User: The target is the hydrogenase maturation protease from Ammonifex, and the binder is a 76-residue minibinder.

Target sequence: MKLVEAIGKKFRAKKNVLVIGVGNAYRSDDAVGLVAARRIAEKGLTDVEVVNQTGDGAALIELWQDAGTVILVDIVQADAQPGSIHRFEAGVRPVPEEYFHYSTHLFGVAEAVELARALKKLPPRLIVYGVKGKDLSPGTNLSPEVEAAVPEVVDRALQDIHAAGATGELH
Starting binder: NKDEDIDKLIDKAAEVFDELELNVDKEEVMKVARRIAERVYKKHGPKALDELFEDFKKLFELQKKFEEEQAKKKKQ

In silico complex, binder last:
Amino acid sequence: MKLVEAIGKKFRAKKNVLVIGVGNAYRSDDAVGLVAARRIAEKGLTDVEVVNQTGDGAALIELWQDAGTVILVDIVQADAQPGSIHRFEAGVRPVPEEYFHYSTHLFGVAEAVELARALKKLPPRLIVYGVKGKDLSPGTNLSPEVEAAVPEVVDRALQDIHAAGATGELH
Amino acid sequence: NKDEDIDKLIDKAAEVFDELELNVDKEEVMKVARRIAERVYKKHGPKALDELFEDFKKLFELQKKFEEEQAKKKKQ
């Protein structure tokens, strides 16, 4: 075991809100979650931690188990227009597994949510945003439709972040 | 074959679950684990099931650690 890793985990400040950007920066629209997460991180919000993930389900469960509110942004495969935004309250009902693509990992977001539910490891609130992609070929640019969706998904995530502050104070 | 490989994985996962004496619904956990194993097999083939088992084992061990920490907090 690496002592530095153990110490780092012990000293990492826990935040009330965790934002997870899911994606692959080199697969065009598959970077949308990473782009949205970066925009949120650039706001410099206190009590918000922003992390990137490739979508590995086991890593997601380990990451979110201690957070109060989790906001995750990922690409989806939906029968909808490119750039459409789909919001799921994962603590209330299952996330539709057919909406979330499987990357090179063993299991992804939808499976992670259901396993965490069975293990009682869902955070008190888990919000999942899916952006309908268009282009998944190799590349570093979002398609115009998906790029145009980023400001809206960021705005909606910021609203959820603000609600988490107000909701967490008095209940 | 697929069914035998998945059954073997689930049996091993259930043994770990039982040894850890987790305070969660075993039947529900194993049902979800089997659905995941079926999807992993379909997408990645049988050799990925060993890796999946290690993920399940790690998650069950983390669950046990969490339950022990909660029990200690109640004593305080």

Every structure and every outcome here is a model's prediction; nobody has measured binding. The first step is one replacement in the binder's second helix, valine 40 to phenylalanine. Is this variant predicted to be worse at binding the target than the parent?

Reply: No, it is predicted to be equivalent, so the starting design remains the parent. The binder's Val40 rests against the target's Leu106. Phe40 keeps that contact and also reaches the target's Glu111, while the binder's Lys43 now touches the target's His101. Phenylalanine is larger, but an acidic residue offers little to a greasy ring, which may be why the added contact brings no predicted gain.

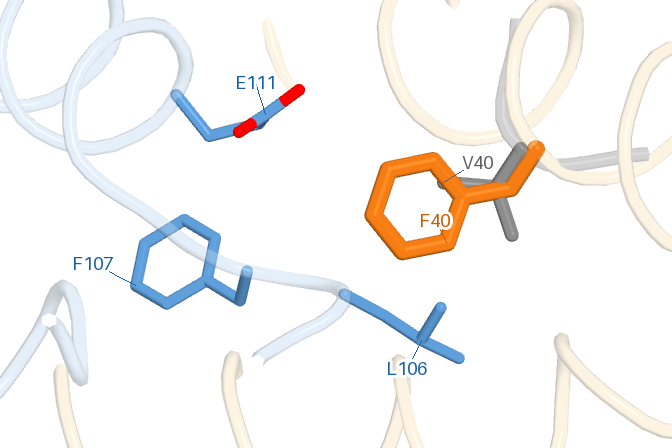
Valine 40 to phenylalanine, with the old side chain in gray, the new one in orange and the target's Leu106, Phe107 and Glu111 in blue. Dashes in these pictures mark polar contacts in a single prediction; the text goes by what most predictions agree on, which may be fewer bonds.

User: The next step makes three replacements: arginine 39 to lysine in helix 2, and phenylalanine 56 to tryptophan and leucine 59 to phenylalanine in helix 3. Are they predicted to strengthen how the binder holds onto the target?

Reply: No, predicted binding gets much weaker, and the parent is unchanged. Lys39 keeps Arg39's salt bridges with the target's Glu97 and Glu111. Phe56 sits against the target's Leu115, but Trp56 has only slight contact with Leu115 and Phe107. Phe59 keeps Leu59's contacts with Ala58 and Ile61 and adds Leu115. A bulky tryptophan may fit poorly at 56, but the three replacements came together, so the loss can't be pinned on any one.

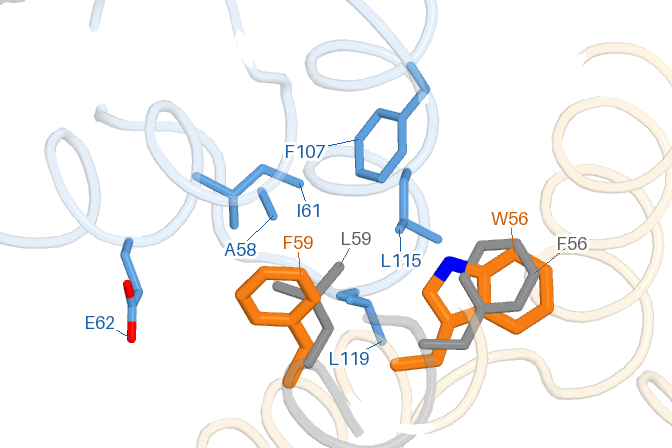
Leucine 59 to phenylalanine and phenylalanine 56 to tryptophan, shown with the target's Ala58, Ile61, Glu62, Phe107, Leu115 and Leu119.

User: From that same parent, this step changes glutamate 28 to arginine and arginine 39 to tyrosine, both in helix 2, and aspartate 55 to asparagine in helix 3. Does the trio weaken predicted binding?

Reply: No, predicted binding looks unaffected, and none of the three is carried forward. Arg28 rests more firmly on the target's Ala118 than Glu28 does. Tyr39 gives up the salt bridges with Glu97 and Glu111, touching His101, Phe107 and Glu111 instead. Asp55 lies near the target's Asp56, an unfavorable pairing of like charges; Asn55 removes it and lightly touches Ala58 and Leu106. Tyrosine's ring contacts may make up for the lost charge pairing, though the other two replacements could be masking a cost.

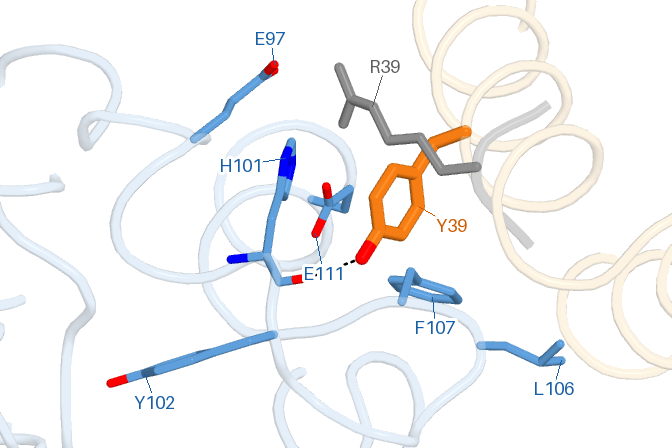
Arginine 39 to tyrosine, shown with the target's Glu97, His101, Tyr102, Leu106, Phe107 and Glu111.

User: The next three are valine 29 to leucine in helix 2, and leucine 52 to methionine and leucine 59 to tyrosine in helix 3. Is this variant predicted to bind worse than the parent?

Reply: Yes, it is predicted to be far worse, so the parent stands. Leu29 keeps Val29's contact with the target's Leu119 but loses Ala118. Met52 still touches Phe107, as Leu52 does. Tyr59 gains a great deal on paper: Gly57, Phe107 and Leu115 join Ala58 and Ile61, and it hydrogen-bonds to the backbone of Ala58. Meanwhile the binder's Phe56 loses Leu115. The larger, more polar tyrosine may disturb its greasy surroundings, but the trial doesn't separate the three replacements.

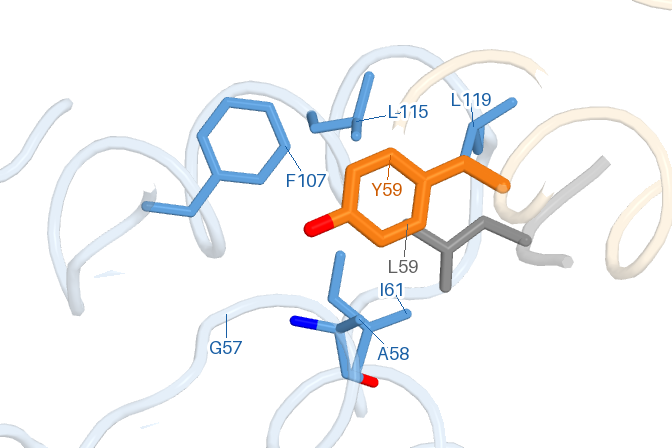
Leucine 59 to tyrosine, shown with the target's Gly57, Ala58, Ile61, Phe107, Leu115 and Leu119.

User: Now a single replacement in helix 3: glutamine 63 to tryptophan. Does it strengthen the predicted hold on the target?

Reply: No, predicted binding gets much weaker, and Gln63 stays in the parent. Gln63 lies against the target's Lys121. Trp63 keeps that contact and adds Leu119, so a count of neighbors would miss the problem. Since nothing else changed, the predicted loss belongs to this replacement. Tryptophan's bulk is the likeliest reason, although the contacts themselves don't show a clash.

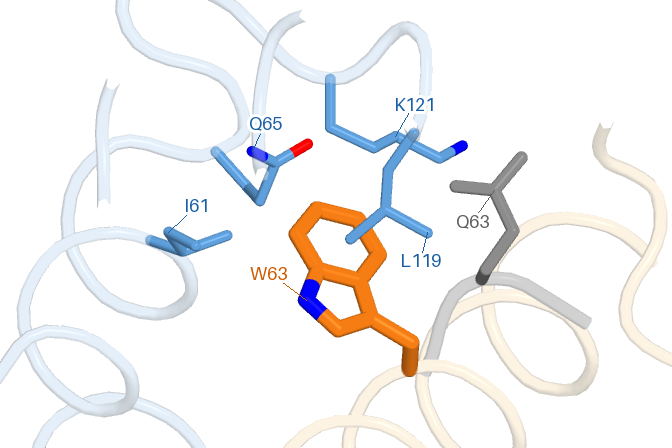
Glutamine 63 to tryptophan, shown with the target's Ile61, Gln65, Leu119 and Lys121.

User: Back in helix 2, this step replaces lysine 43 with arginine. Both are positively charged. Does the swap weaken predicted binding?

Reply: No, it strengthens it, by a plain margin in the predictions, and Arg43 joins the parent. Lys43 only grazes the target's Tyr102. Arg43 forms salt bridges with Glu97 and Glu111 and rests on His101. Elsewhere, the binder's Gln63 picks up Leu119 and its Phe66 picks up Lys121. The likely reason is that arginine's longer, positively charged side chain engages this acidic patch where lysine did not.

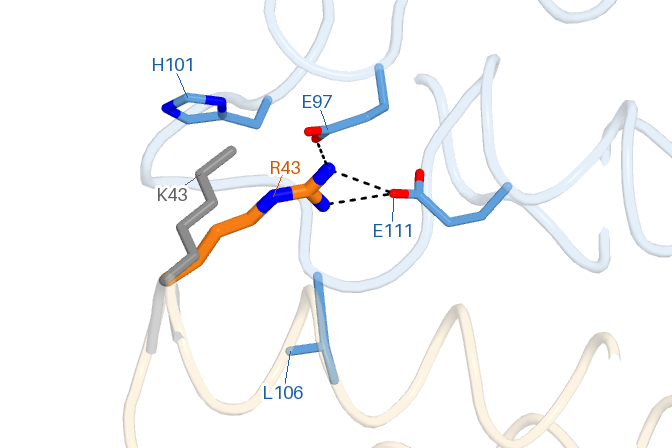
Lysine 43 to arginine, shown with the target's Glu97, His101, Leu106 and Glu111.

User: With Arg43 in place, the next step changes leucine 59 to isoleucine in helix 3. Is this predicted to be worse than the new parent?

Reply: No, it is predicted to be equivalent, and the parent keeps Leu59. Both side chains touch the target's Ala58, Ile61 and Phe107, and Ile59 adds Leu115. The binder's Gln63 loses a hydrogen bond to Lys121, and its Phe66 loses contact with the same lysine. Leucine and isoleucine are alike in size and greasiness, which probably explains why they are interchangeable here.

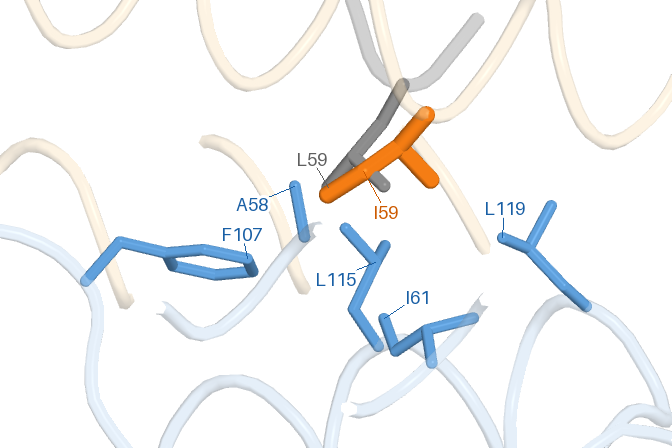
Leucine 59 to isoleucine, shown with the target's Ala58, Ile61, Phe107, Leu115 and Leu119.

User: Position 63 comes up again, this time glutamine to methionine. Does it strengthen predicted binding?

Reply: No, predicted binding stays roughly where it was, and Gln63 is kept. Gln63 touches Leu119 and hydrogen-bonds to Lys121. Met63 gives up that bond but lies against Ile61, Leu119 and Lys121. Greasy contact probably stands in for the lost polar one. Methionine is also slimmer than tryptophan, which fits its being tolerated where tryptophan is not.

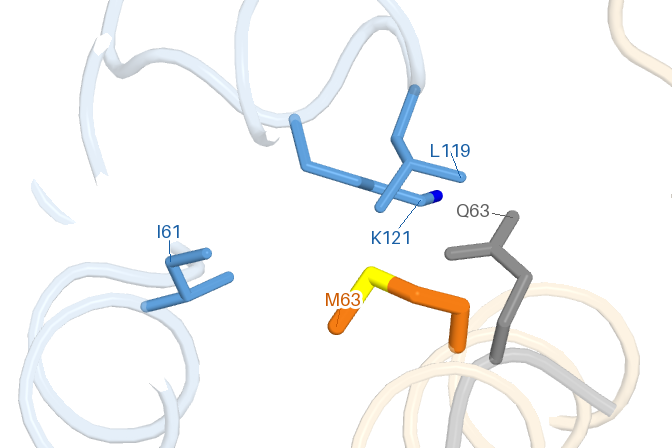
Glutamine 63 to methionine, shown with the target's Ile61, Leu119 and Lys121.

User: Next, valine 32 to histidine, in the middle of the helix 2 face. Does it weaken predicted binding?

Reply: No, predicted binding looks unaffected, and the parent keeps Val32. Either residue sits against the target's Glu114 and Leu115. Around it, the binder's Arg35 and Arg39 gain salt bridges with Glu97, while Leu59 loses Phe107 and Gln63 loses Leu119. Histidine is more polar than valine, but an acidic neighbor may make that acceptable.

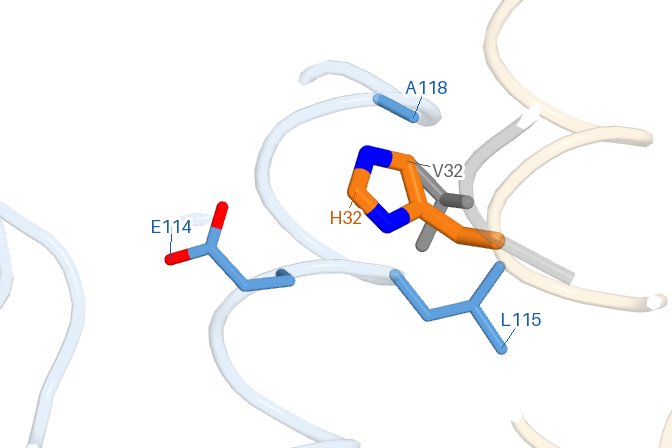
Valine 32 to histidine, shown with the target's Glu114, Leu115 and Ala118.

User: This step combines valine 32 to leucine in helix 2 with alanine 48 to glycine and leucine 59 to phenylalanine in helix 3. Is the result predicted to be worse than the parent?

Reply: Yes, far worse in the predictions, and the parent is unchanged. Leu32 keeps Val32's contacts with Glu114 and Leu115. Gly48, like Ala48, is only marginally near Leu106. Phe59 holds Ala58, Ile61 and Phe107 and adds Leu115 and Leu119. Elsewhere, Val29 loses Ala118 and Ile36 loses Phe107. The contacts don't clearly explain so large a drop, and it can't be assigned to one replacement.

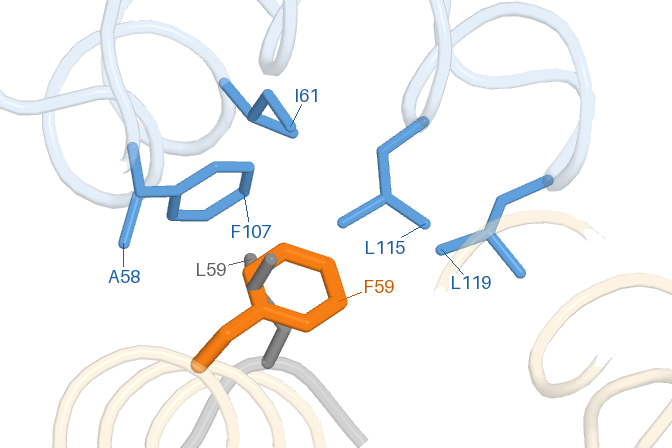
Leucine 59 to phenylalanine, shown with the target's Ala58, Ile61, Phe107, Leu115 and Leu119.

User: Three more together: arginine 39 to lysine in helix 2, and lysine 58 to arginine and phenylalanine 66 to arginine in helix 3. Do they strengthen the predicted hold?

Reply: Yes, they plainly strengthen predicted binding, and all three join Arg43 in the parent. Arg39 pairs with Glu111 and Glu114; Lys39 pairs with Glu97 and Glu111. Lys58 has no steady contact, whereas Arg58 forms a salt bridge with Glu62. Phe66 touches Lys121, whereas Arg66 forms a salt bridge with the target's Asp66. Better-matched charges are the likely reason, though the share owed to each replacement is unknown.

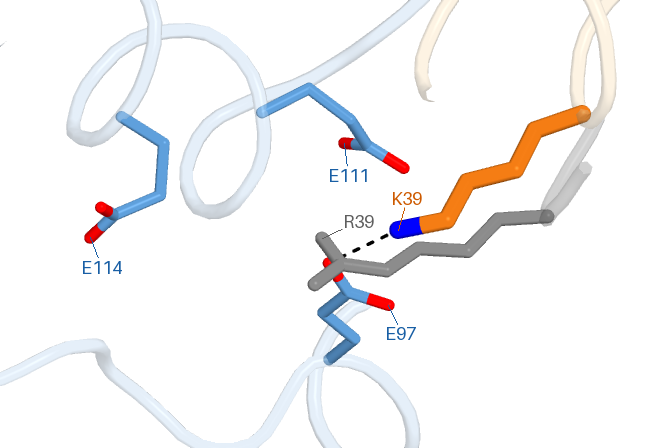
Arginine 39 to lysine, shown with the target's Glu97, Glu111 and Glu114.

User: From this new parent, the step changes glutamate 21 to glycine in a loop, histidine 44 to phenylalanine in helix 2, and arginine 66 to tyrosine in helix 3. Does this weaken predicted binding?

Reply: No, predicted binding looks unaffected, and the parent stands. Position 21 has no steady target contact before or after. His44 touches Leu106 and hydrogen-bonds to the backbone of His105; Phe44 simply rests on both residues. Tyr66 loses the salt bridge with Asp66 and finds no steady contact. Arg43 also loses its pairing with Glu111. Phe44's ring contacts may offset some of this, but the mixture hides individual effects.

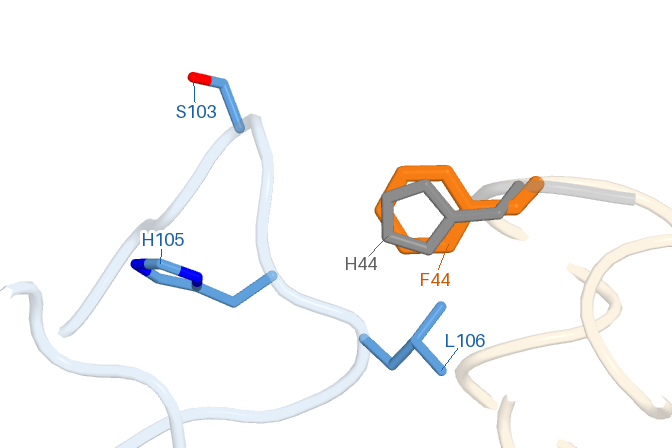
Histidine 44 to phenylalanine, shown with the target's Ser103, His105 and Leu106.

User: Now leucine 62 to isoleucine alone, in helix 3. Is it predicted to be worse than the parent?

Reply: No, it is predicted to be equivalent, and Leu62 stays. Leu62 lies against the target's Glu62 and Gln65; Ile62 keeps only Glu62, while the binder's Arg35 gains a salt bridge with Glu97. The two side chains are similar in size and greasiness, which probably limits the effect.

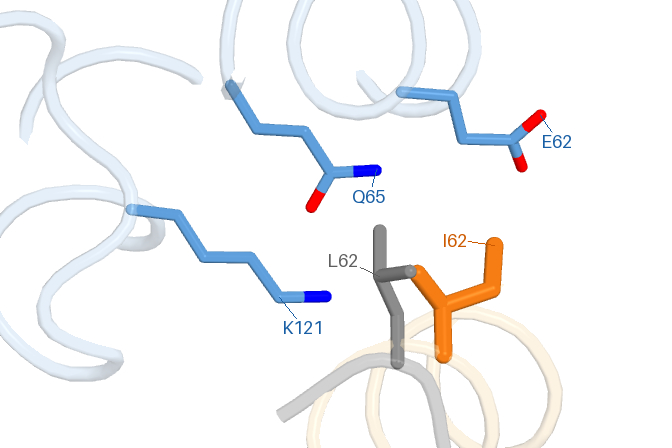
Leucine 62 to isoleucine, shown with the target's Glu62, Gln65 and Lys121.

User: What about lysine 73 to alanine, near the end of helix 3? Does it strengthen predicted binding?

Reply: No, predicted binding stays roughly where it was, and Lys73 is retained. Neither side chain has a steady contact with the target, so removing the charge and length of lysine probably takes nothing from the interface.

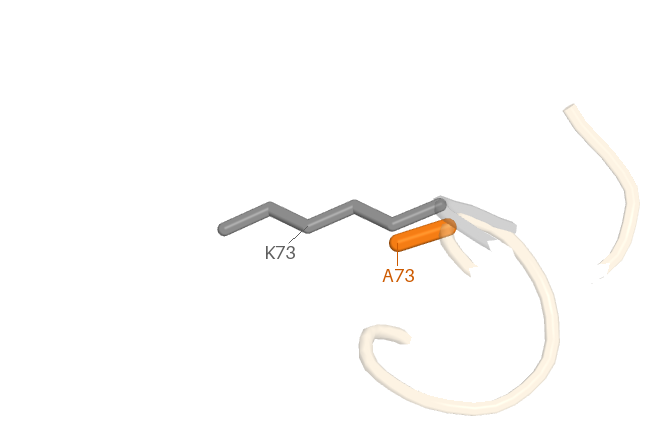
Lysine 73 to alanine, with no target residue close enough to be drawn.

User: Histidine 44 to phenylalanine returns, this time alone. Does it weaken predicted binding?

Reply: No, predicted binding again looks unaffected, and the parent keeps His44. The hydrogen bond to His105's backbone is lost, but Phe44 rests on His105 and Leu106. Arg43 loses its salt bridge with Glu111, as before. With the replacement isolated, the likely reading is that aromatic contact compensates for lost polar contact.

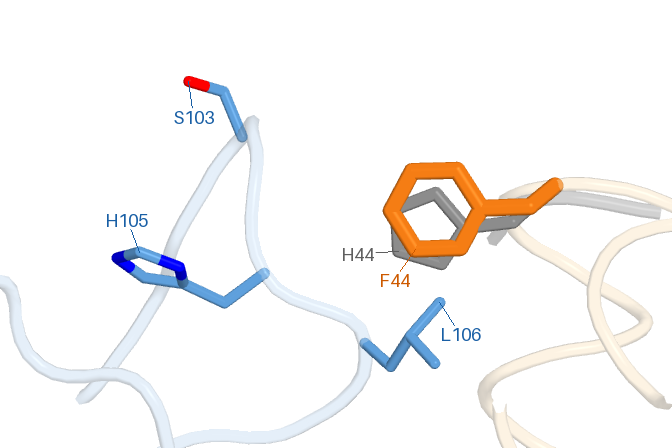
Histidine 44 to phenylalanine as a single replacement, shown with the target's Ser103, His105 and Leu106.

User: This step takes glutamate 51 to proline, arginine 66 to tyrosine and glutamine 70 to glutamate, all in helix 3. Is the variant predicted to be worse than the parent?

Reply: No, it is predicted to be equivalent, and none of the three is adopted. Pro51 keeps Glu51's contact with Leu106. Tyr66 trades the salt bridge with Asp66 for contact with Lys121. Position 70 has no steady target contact either way. The new contact at 66 may cover for the lost charge pair, though the replacements aren't separated.

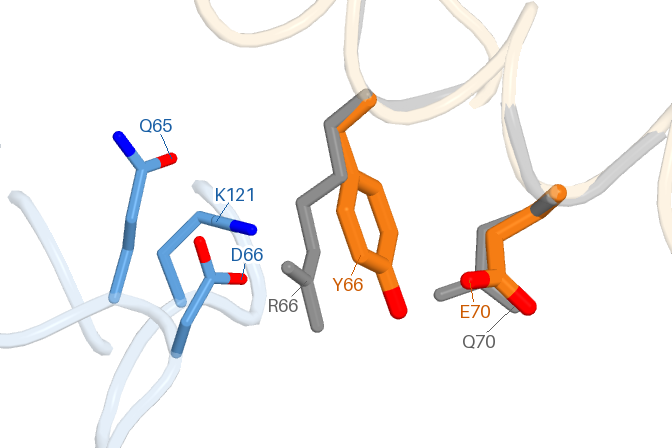
Arginine 66 to tyrosine and glutamine 70 to glutamate, shown with the target's Gln65, Asp66 and Lys121.

User: Which design is best overall, then?

Reply: It is the parent from that last step: the starting binder with Lys39, Arg43, Arg58 and Arg66. It is predicted to bind far better than the start.

Final binder: NKDEDIDKLIDKAAEVFDELELNVDKEEVMKVARRIAEKVYKRHGPKALDELFEDFKRLFELQKKREEEQAKKKKQ

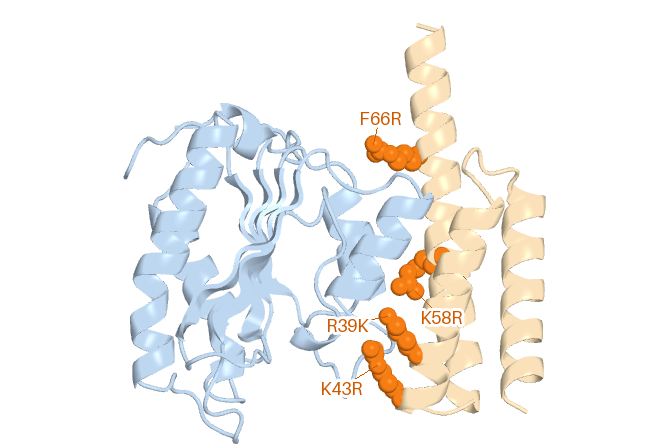
The whole final complex, with the target in pale blue, the binder in pale orange and the side chains that differ from the start as orange spheres.

User: What does this target want from a binder?

Reply: The predictions favor a greasy core edged with positive charge. In helix 2, Val29, Val32, Ile36 and Val40 cover the target's Leu106, Phe107, Leu115, Ala118 and Leu119; in helix 3, Leu52, Phe56, Leu59 and Leu62 extend that surface toward Ala58 and Ile61. Position 59 accepts leucine or isoleucine. Phenylalanine or tyrosine there appears only in variants predicted to be far worse, always with other changes, so caution is wiser than a firm rule.

The target's Glu97 and Glu111 favor basic side chains at 39 and 43. Arginine at 43 has the clearest support, having been tested alone. Lysine at 39 and arginine at 58, facing Glu62, belong to a favorable set, but their separate worth is unknown. So does arginine at 66, where tyrosine also appears tolerable in mixed variants.

Position 63 suits glutamine or methionine, and tryptophan is the one to avoid. Position 44 takes histidine or phenylalanine. Above all, extra contacts alone don't guarantee stronger predicted binding: size and charge have to suit the spot.